The target is an acyl-CoA thioester hydrolase from Opitutae.

Target sequence: MLSASVDIRVRYEETDKMGVVYHSNYFIWFEVARVALLDELGCPYSELEKDGFFLPVLKCEASFKLPAVFDDRLKITVRIEKLPVARIEASYVVKRGDILLATGSTQHAFVSVEGRVVRPPDSFLEIAKQYFSD

Starting nanobody (VHH) sequence: QVQLVESGGGMVQPGGSLRLSCAASGFIFRFSIMSWVRRAPGKGPEWVSDIIALNGTTYYADSVKGRFTISRDNAKNTLYLQMNSLKPEDTALYYCVKHGVEGGKMVTSWGQGTQVTVSS

The predicted pose of the binder on its target:
Amino acid sequence: MLSASVDIRVRYEETDKMGVVYHSNYFIWFEVARVALLDELGCPYSELEKDGFFLPVLKCEASFKLPAVFDDRLKITVRIEKLPVARIEASYVVKRGDILLATGSTQHAFVSVEGRVVRPPDSFLEIAKQYFSD
Amino acid sequence: QVQLVESGGGMVQPGGSLRLSCAASGFIFRFSIMSWVRRAPGKGPEWVSDIIALNGTTYYADSVKGRFTISRDNAKNTLYLQMNSLKPEDTALYYCVKHGVEGGKMVTSWGQGTQVTVSS
Repeated sequence: MLSASVDIRVRYEETDKMGVVYHSNYFIWFEVARVALLDELGCPYSELEKDGFFLPVLKCEASFKLPAVFDDRLKITVRIEKLPVARIEASYVVKRGDILLATGSTQHAFVSVEGRVVRPPDSFLEIAKQYFSD
Repeated sequence: QVQLVESGGGMVQPGGSLRLSCAASGFIFRFSIMSWVRRAPGKGPEWVSDIIALNGTTYYADSVKGRFTISRDNAKNTLYLQMNSLKPEDTALYYCVKHGVEGGKMVTSWGQGTQVTVSS
């Protein structure tokens, strides 16, 4: 299983006029966590994109349990539990300390700059396989 | 350079409809999360709607759900907001917003806005 965590401090620009974080920011936090995961694997997004491989979000869902507010200190954990051969399925947990604020999921595939689905690079698959038992 | 240019605003009576457009350039539009955010006179920004990359999932503020529809045309690099059953409280400057991550940091780009005025 692949996993990474990032720490986020909620800024004013991420909140509405009532100081509550609005939905689009959660998906950006998820992206920050995915970027960190790929960095830790040695397959940074920037290098994949230089090689013509892109990972746009194909589907997403989120469940919001409790609101996040300005200056909250959050931990965003991303997990990939299935070997990502055809699709990459990621799940997310957003916590303030031990308190669960939100969960989410995203689905990805490798695409070319033209938007066509392509196979993952062999280098990515070889690294990813090391984290999954068969 | 990221450029976002909104259009389609105007004056309309309550119950009317408008369609906003946002022409985008300077980035790979179809891979970006796009939003509409509005600012009513004397008020702070209020999130309206999101659309995820490609023709992905949409999200709406409760105040507009069922009345507004966000969509995108990736071939034309254009974001849309169809606004139906407009109310006076929808009067605001509407901004097209691009969200991204650069160097591990969140980066937000705004258009200049288009004015929507709903009044009798």

All structures and outcomes here were computed, and none was measured in the lab.

The first candidate, D50A+I52N in the binder's CDR2 (numbering is sequential along each chain), was a far poorer predicted binder than the starting design, which served as the baseline. D50 had rested against target S24 and hydrogen-bonded to its backbone, while I52 had packed against target V57 and C60. The mutant could not be placed reliably. Alanine lacks the hydrogen-bonding carboxylate, and asparagine puts a polar amide at a hydrophobic contact, so either mutation could have been responsible.

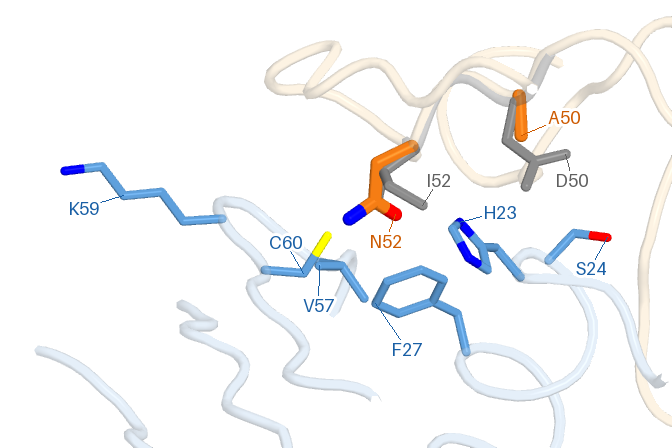
D50A+I52N is laid onto the baseline pose near target S24, V57 and C60, with old side chains in gray, new ones in orange and target residues in blue. Each close-up shows one of several predicted models, with close polar atoms joined by dashes; a bond that most other predictions lack is treated as absent in the text.

V101K+G104R, in CDR3, was predicted to impair binding and was dropped. Binder V101 had sat against E31 and V32 on a target helix, and G104 had only grazed V32. No dependable pose emerged for the mutant. A lysine near target E31 might look like an easy salt bridge, but two long, charged side chains may have fitted this partly hydrophobic surface poorly.

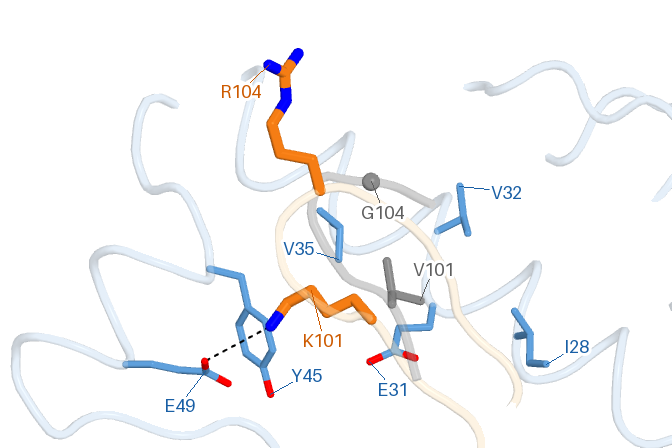
V101K+G104R is shown with target I28, E31, V32 and V35.

D50G alone was far inferior by the score. With no trustworthy pose, there were no new contacts to inspect, but this candidate isolated position 50. Glycine cannot supply the aspartate's side-chain contacts with target S24, and it also loosens the backbone. Since alanine had appeared in a poor candidate too, the missing side chain seemed the simpler explanation.

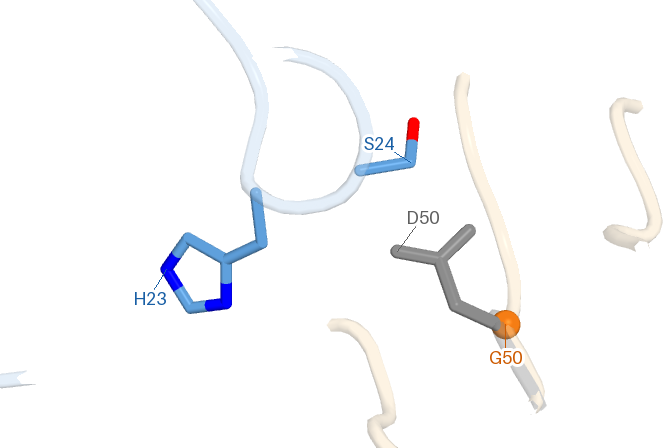
D50G is laid onto the baseline pose beside target H23 and S24.

A53G+V101A was predicted to be harmless but no improvement, so the baseline stayed. Binder A53 had brushed target P56 and V57, and glycine brushed only V57. A101 gave up valine's packing for a marginal contact with target E31. Elsewhere, binder L54 gained a backbone-to-backbone hydrogen bond with target V57, while I52 lost its packing against that residue and binder Y59 lost its hold on target C60. The gains and losses may have cancelled.

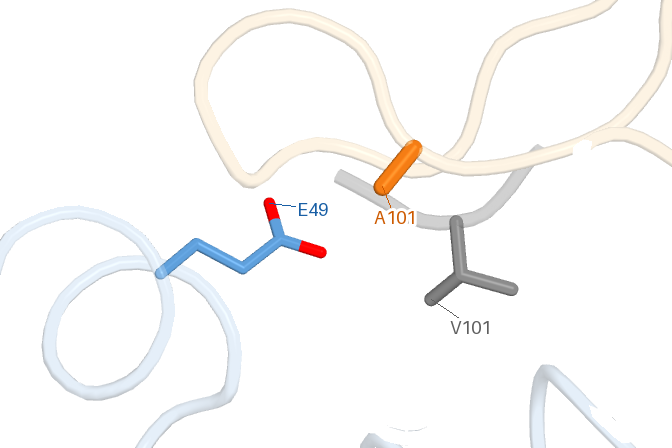
V101A is shown with target E49, with the old binder laid onto the new pose.

T108R, in CDR3, was predicted to be helpful and became the baseline. The threonine had made no consistent contact with the target, whereas arginine formed a salt bridge with target E14 and a hydrogen bond to N25. Its length and positive charge probably let it reach partners that threonine could not. CDR2 contacts also shifted: A53 and L54 engaged target V57, while I52 lost its packing there and Y59 released target C60. Much the same shift had just accompanied a neutral result, which pointed to the arginine's own contacts as the source of the gain.

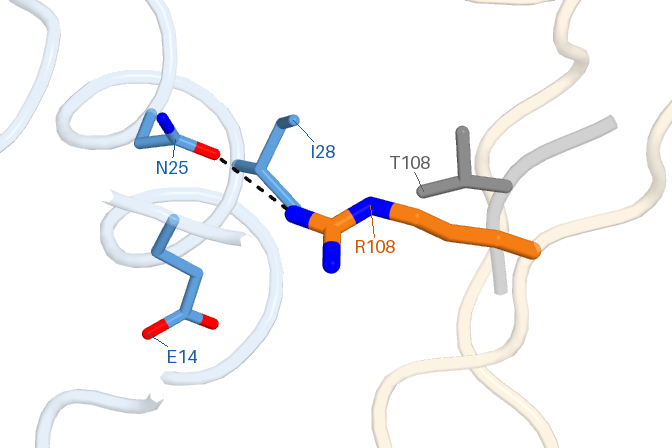
T108R is shown with target E14, N25 and I28.

With M106W, predicted binding fell sharply. The CDR3 methionine had packed against target I28 and V32; tryptophan kept I28 but exchanged V32 for E14. CDR2 lost some contacts, including the backbone bond from L54 to target V57, and regained others. A large, rigid ring may have been unable to settle against the helix without shifting the rest of the binder.

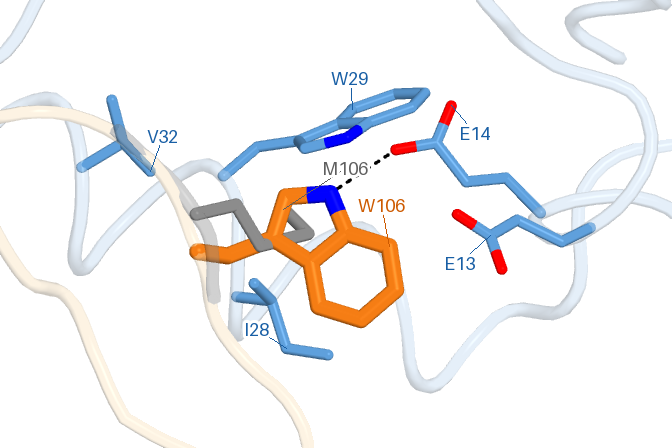
M106W is shown with target E14, I28, W29 and V32.

I52L+G104V was predicted to be very harmful. In the baseline, binder I52 lay against target F27 and C60, and G104 skimmed target V32. The mutant had no reliable pose. Leucine branches at a different point from isoleucine, and valine adds bulk and restricts a loop where glycine allowed freedom, but their effects could not be separated.

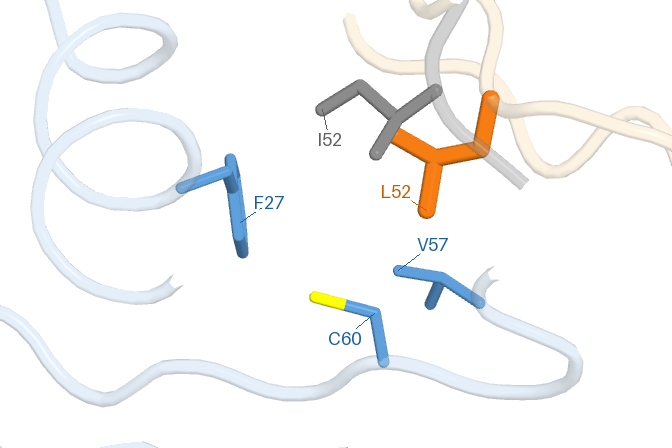
I52L is shown with target F27, V57 and C60.

V101W gave a much poorer predicted binder. Valine had fitted against target E31, V32 and V35, and with tryptophan the complex could not be modelled convincingly. Both residues are hydrophobic, so size was the likely problem: a spot that suited a compact side chain probably had no room for an indole.

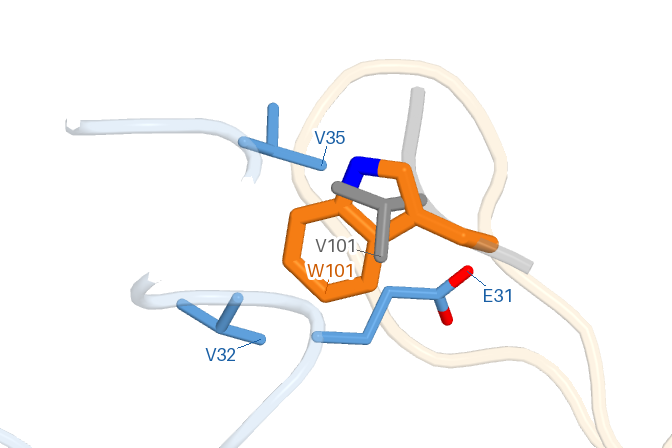
V101W is shown with target E31, V32 and V35.

M106P was predicted to improve binding greatly, and it joined T108R in the baseline. Proline preserved the packing against target I28 and V32 and added a hydrogen bond from its backbone to target R11. Its ring offers a small hydrophobic surface and restricts backbone rotation, so it may have held CDR3 in a shape that presented the carbonyl to R11. A preference for something compact here would also fit the tryptophan result.

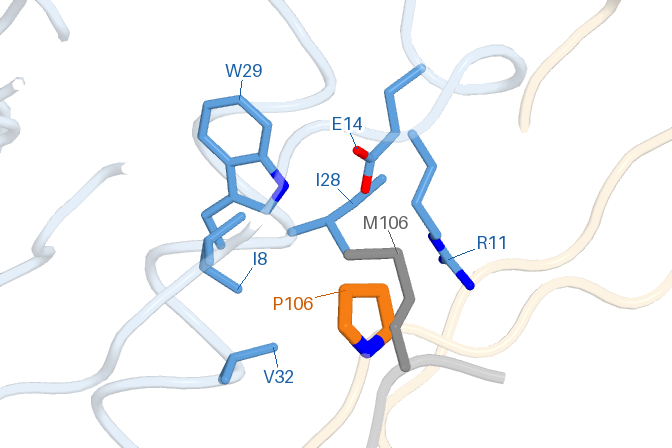
M106P is shown with target R11, I28 and V32.

By the score, R30S+P106L was far inferior to that baseline. In CDR1, R30 had hydrogen-bonded to the backbone of target V113 and E114 and leaned on E114, whereas the short serine made no lasting contact. L106 still packed against target I28 but lost V32 and the bond to R11. Two separate patches lost contacts at once, so neither mutation could take all the blame.

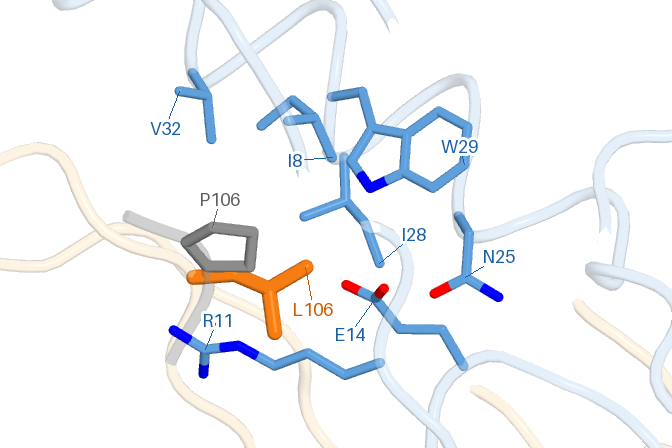
P106L is shown with target R11, I28 and V32.

F31L+V101A was predicted to impair binding severely. The ring of binder F31 had covered a hydrophobic patch formed by target F54, P56 and V111, while V101 had met target E31, V32 and V35. The mutant gave no credible pose. Both mutations removed nonpolar surface. V101A had been tolerated in another pair, which cast more suspicion on F31L, although the baseline had changed since then.

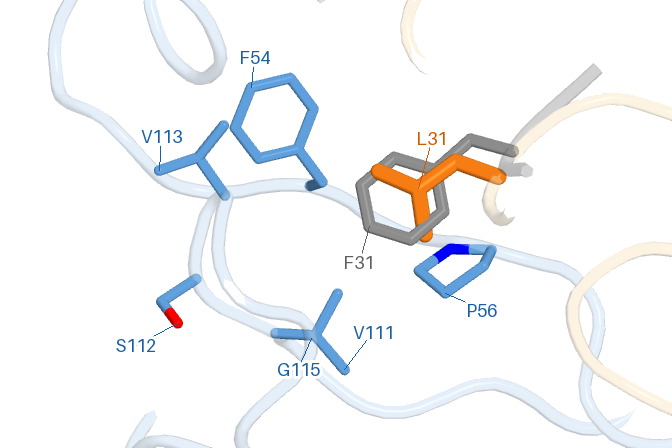
F31L is shown with target F54, P56 and V111.

The candidate I52L+G100T was a far weaker predicted binder. Isoleucine had contacted target S24, F27 and C60, but leucine retained only C60. Nearby, binder L54 lost its backbone bond to target V57, and binder T57 came away from C60. T100, like the glycine, hardly reached target I28. The losses clustered in CDR2, suggesting that isoleucine's shape mattered, though I52L was never tested alone.

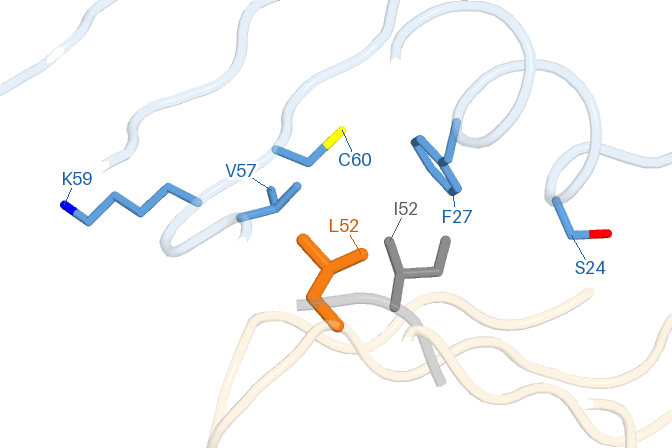
I52L is shown with target S24, F27 and C60.

H99D+P106M was predicted to be strongly harmful. Binder position 99 packed against target I28 with either side chain. Restoring methionine at 106 kept target I28 and traded the R11 bond and V32 contact for E14 and W29. Undoing the proline's large gain could have been enough to explain the result, although a carboxylate against a hydrophobic residue may have added to the cost.

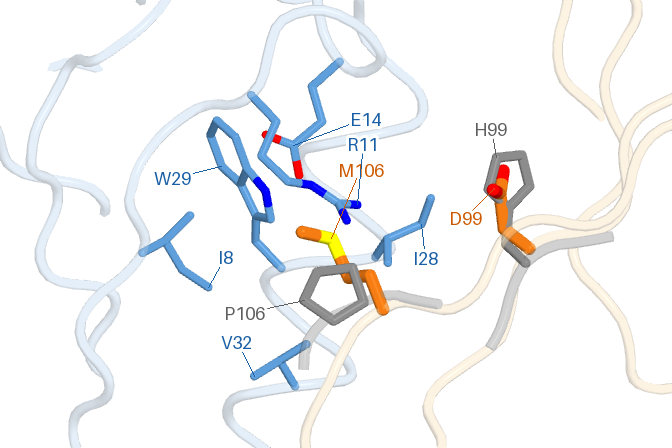
H99D+P106M is shown with target R11, E14, I28, W29 and V32.

I33L+A53G was superior by the score and was carried forward. In CDR1, I33 had only loosely approached target F27, I28 and E31, whereas leucine packed properly against that I28. G53 replaced alanine's packing against target V57 with glancing contacts to V57 and L58, and binder I52 lost its contact with target S24. A better fit of leucine against the helix was a plausible cause, but neither mutation was isolated.

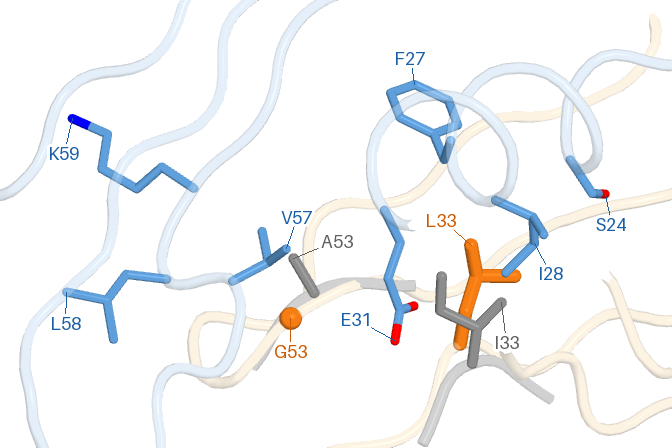
I33L+A53G is shown with target F27, I28, E31, V57 and L58.

R30M+H99L left predicted binding essentially unchanged and was not kept. M30 lost arginine's hydrogen bond to the backbone of target V113 but lay against E114 and G115, and L99 packed against target I28 as histidine had. Unlike serine, methionine is long enough to stay on that target loop, so packing may have made up for the missing bond.

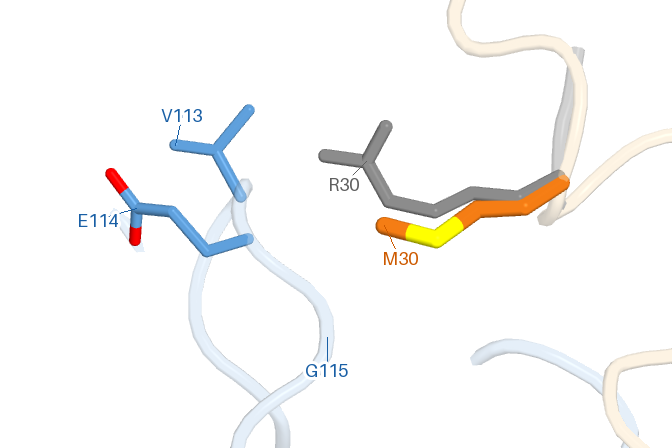
R30M is shown with target V113, E114 and G115.

R30K+T57V made a better predicted binder and became the baseline. Lysine kept arginine's packing against target E114 and its bond to the V113 backbone, and it also bonded to the E114 backbone. Binder V57 packed against target C60 as threonine had, with a methyl replacing the hydroxyl, which may have suited that nonpolar contact. Binder I52 regained its contact with target V57, while the bonds from binder D50 and N55 to the backbones of target S24 and L58 were lost or rearranged. These mixed changes did not reveal which mutation mattered more.

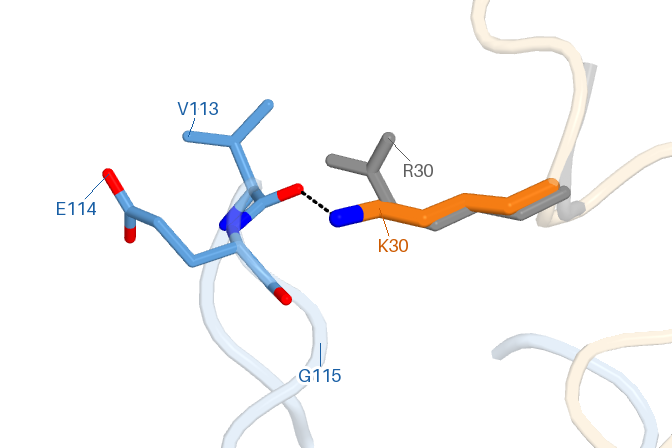
R30K is shown with target V113, E114 and G115.

The best design overall was R30K+I33L+A53G+T57V+M106P+T108R, a far better predicted binder than the start, with a confidently modelled interface.

Final sequence: QVQLVESGGGMVQPGGSLRLSCAASGFIFKFSLMSWVRRAPGKGPEWVSDIIGLNGVTYYADSVKGRFTISRDNAKNTLYLQMNSLKPEDTALYYCVKHGVEGGKPVRSWGQGTQVTVSS

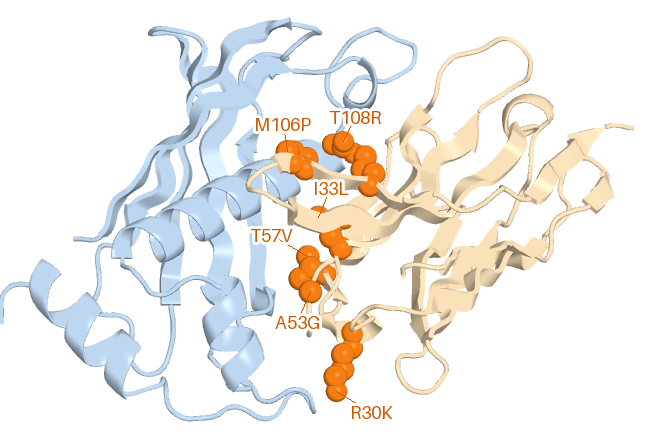
The whole final complex is shown with the target in pale blue, the binder in pale orange and the side chains that differ from the start as orange spheres.

Against this target, the predictions most clearly favored two CDR3 features, each isolated by a single mutation: proline at 106, packing against target I28 and V32 with its backbone bonded to R11, and arginine at 108, reaching target E13, E14 and N25. They also favored keeping binder D50, which hydrogen-bonded to target H23 and S24 in the final model.

The evidence from paired mutations was less direct. It supported an aromatic residue at binder 31 over target F54, P56 and V111, isoleucine at binder 52 against target F27, V57 and C60, and a long side chain such as lysine at binder 30 for the target's V113 and E114 loop. Modest hydrophobic residues suited binder positions 33, 57 and 101. Binder E46, W47, L54 and Y59 also contributed to the modelled interface but were never varied.

The predictions argued against tryptophan at binder 101 or 106, removing the side chain at 50 and, less certainly, long positive residues at 101 and 104 or leucine at 31 or 52. Overall, they favored compact hydrophobic side chains against the target's helix, with long charged ones placed where they could reach a polar partner.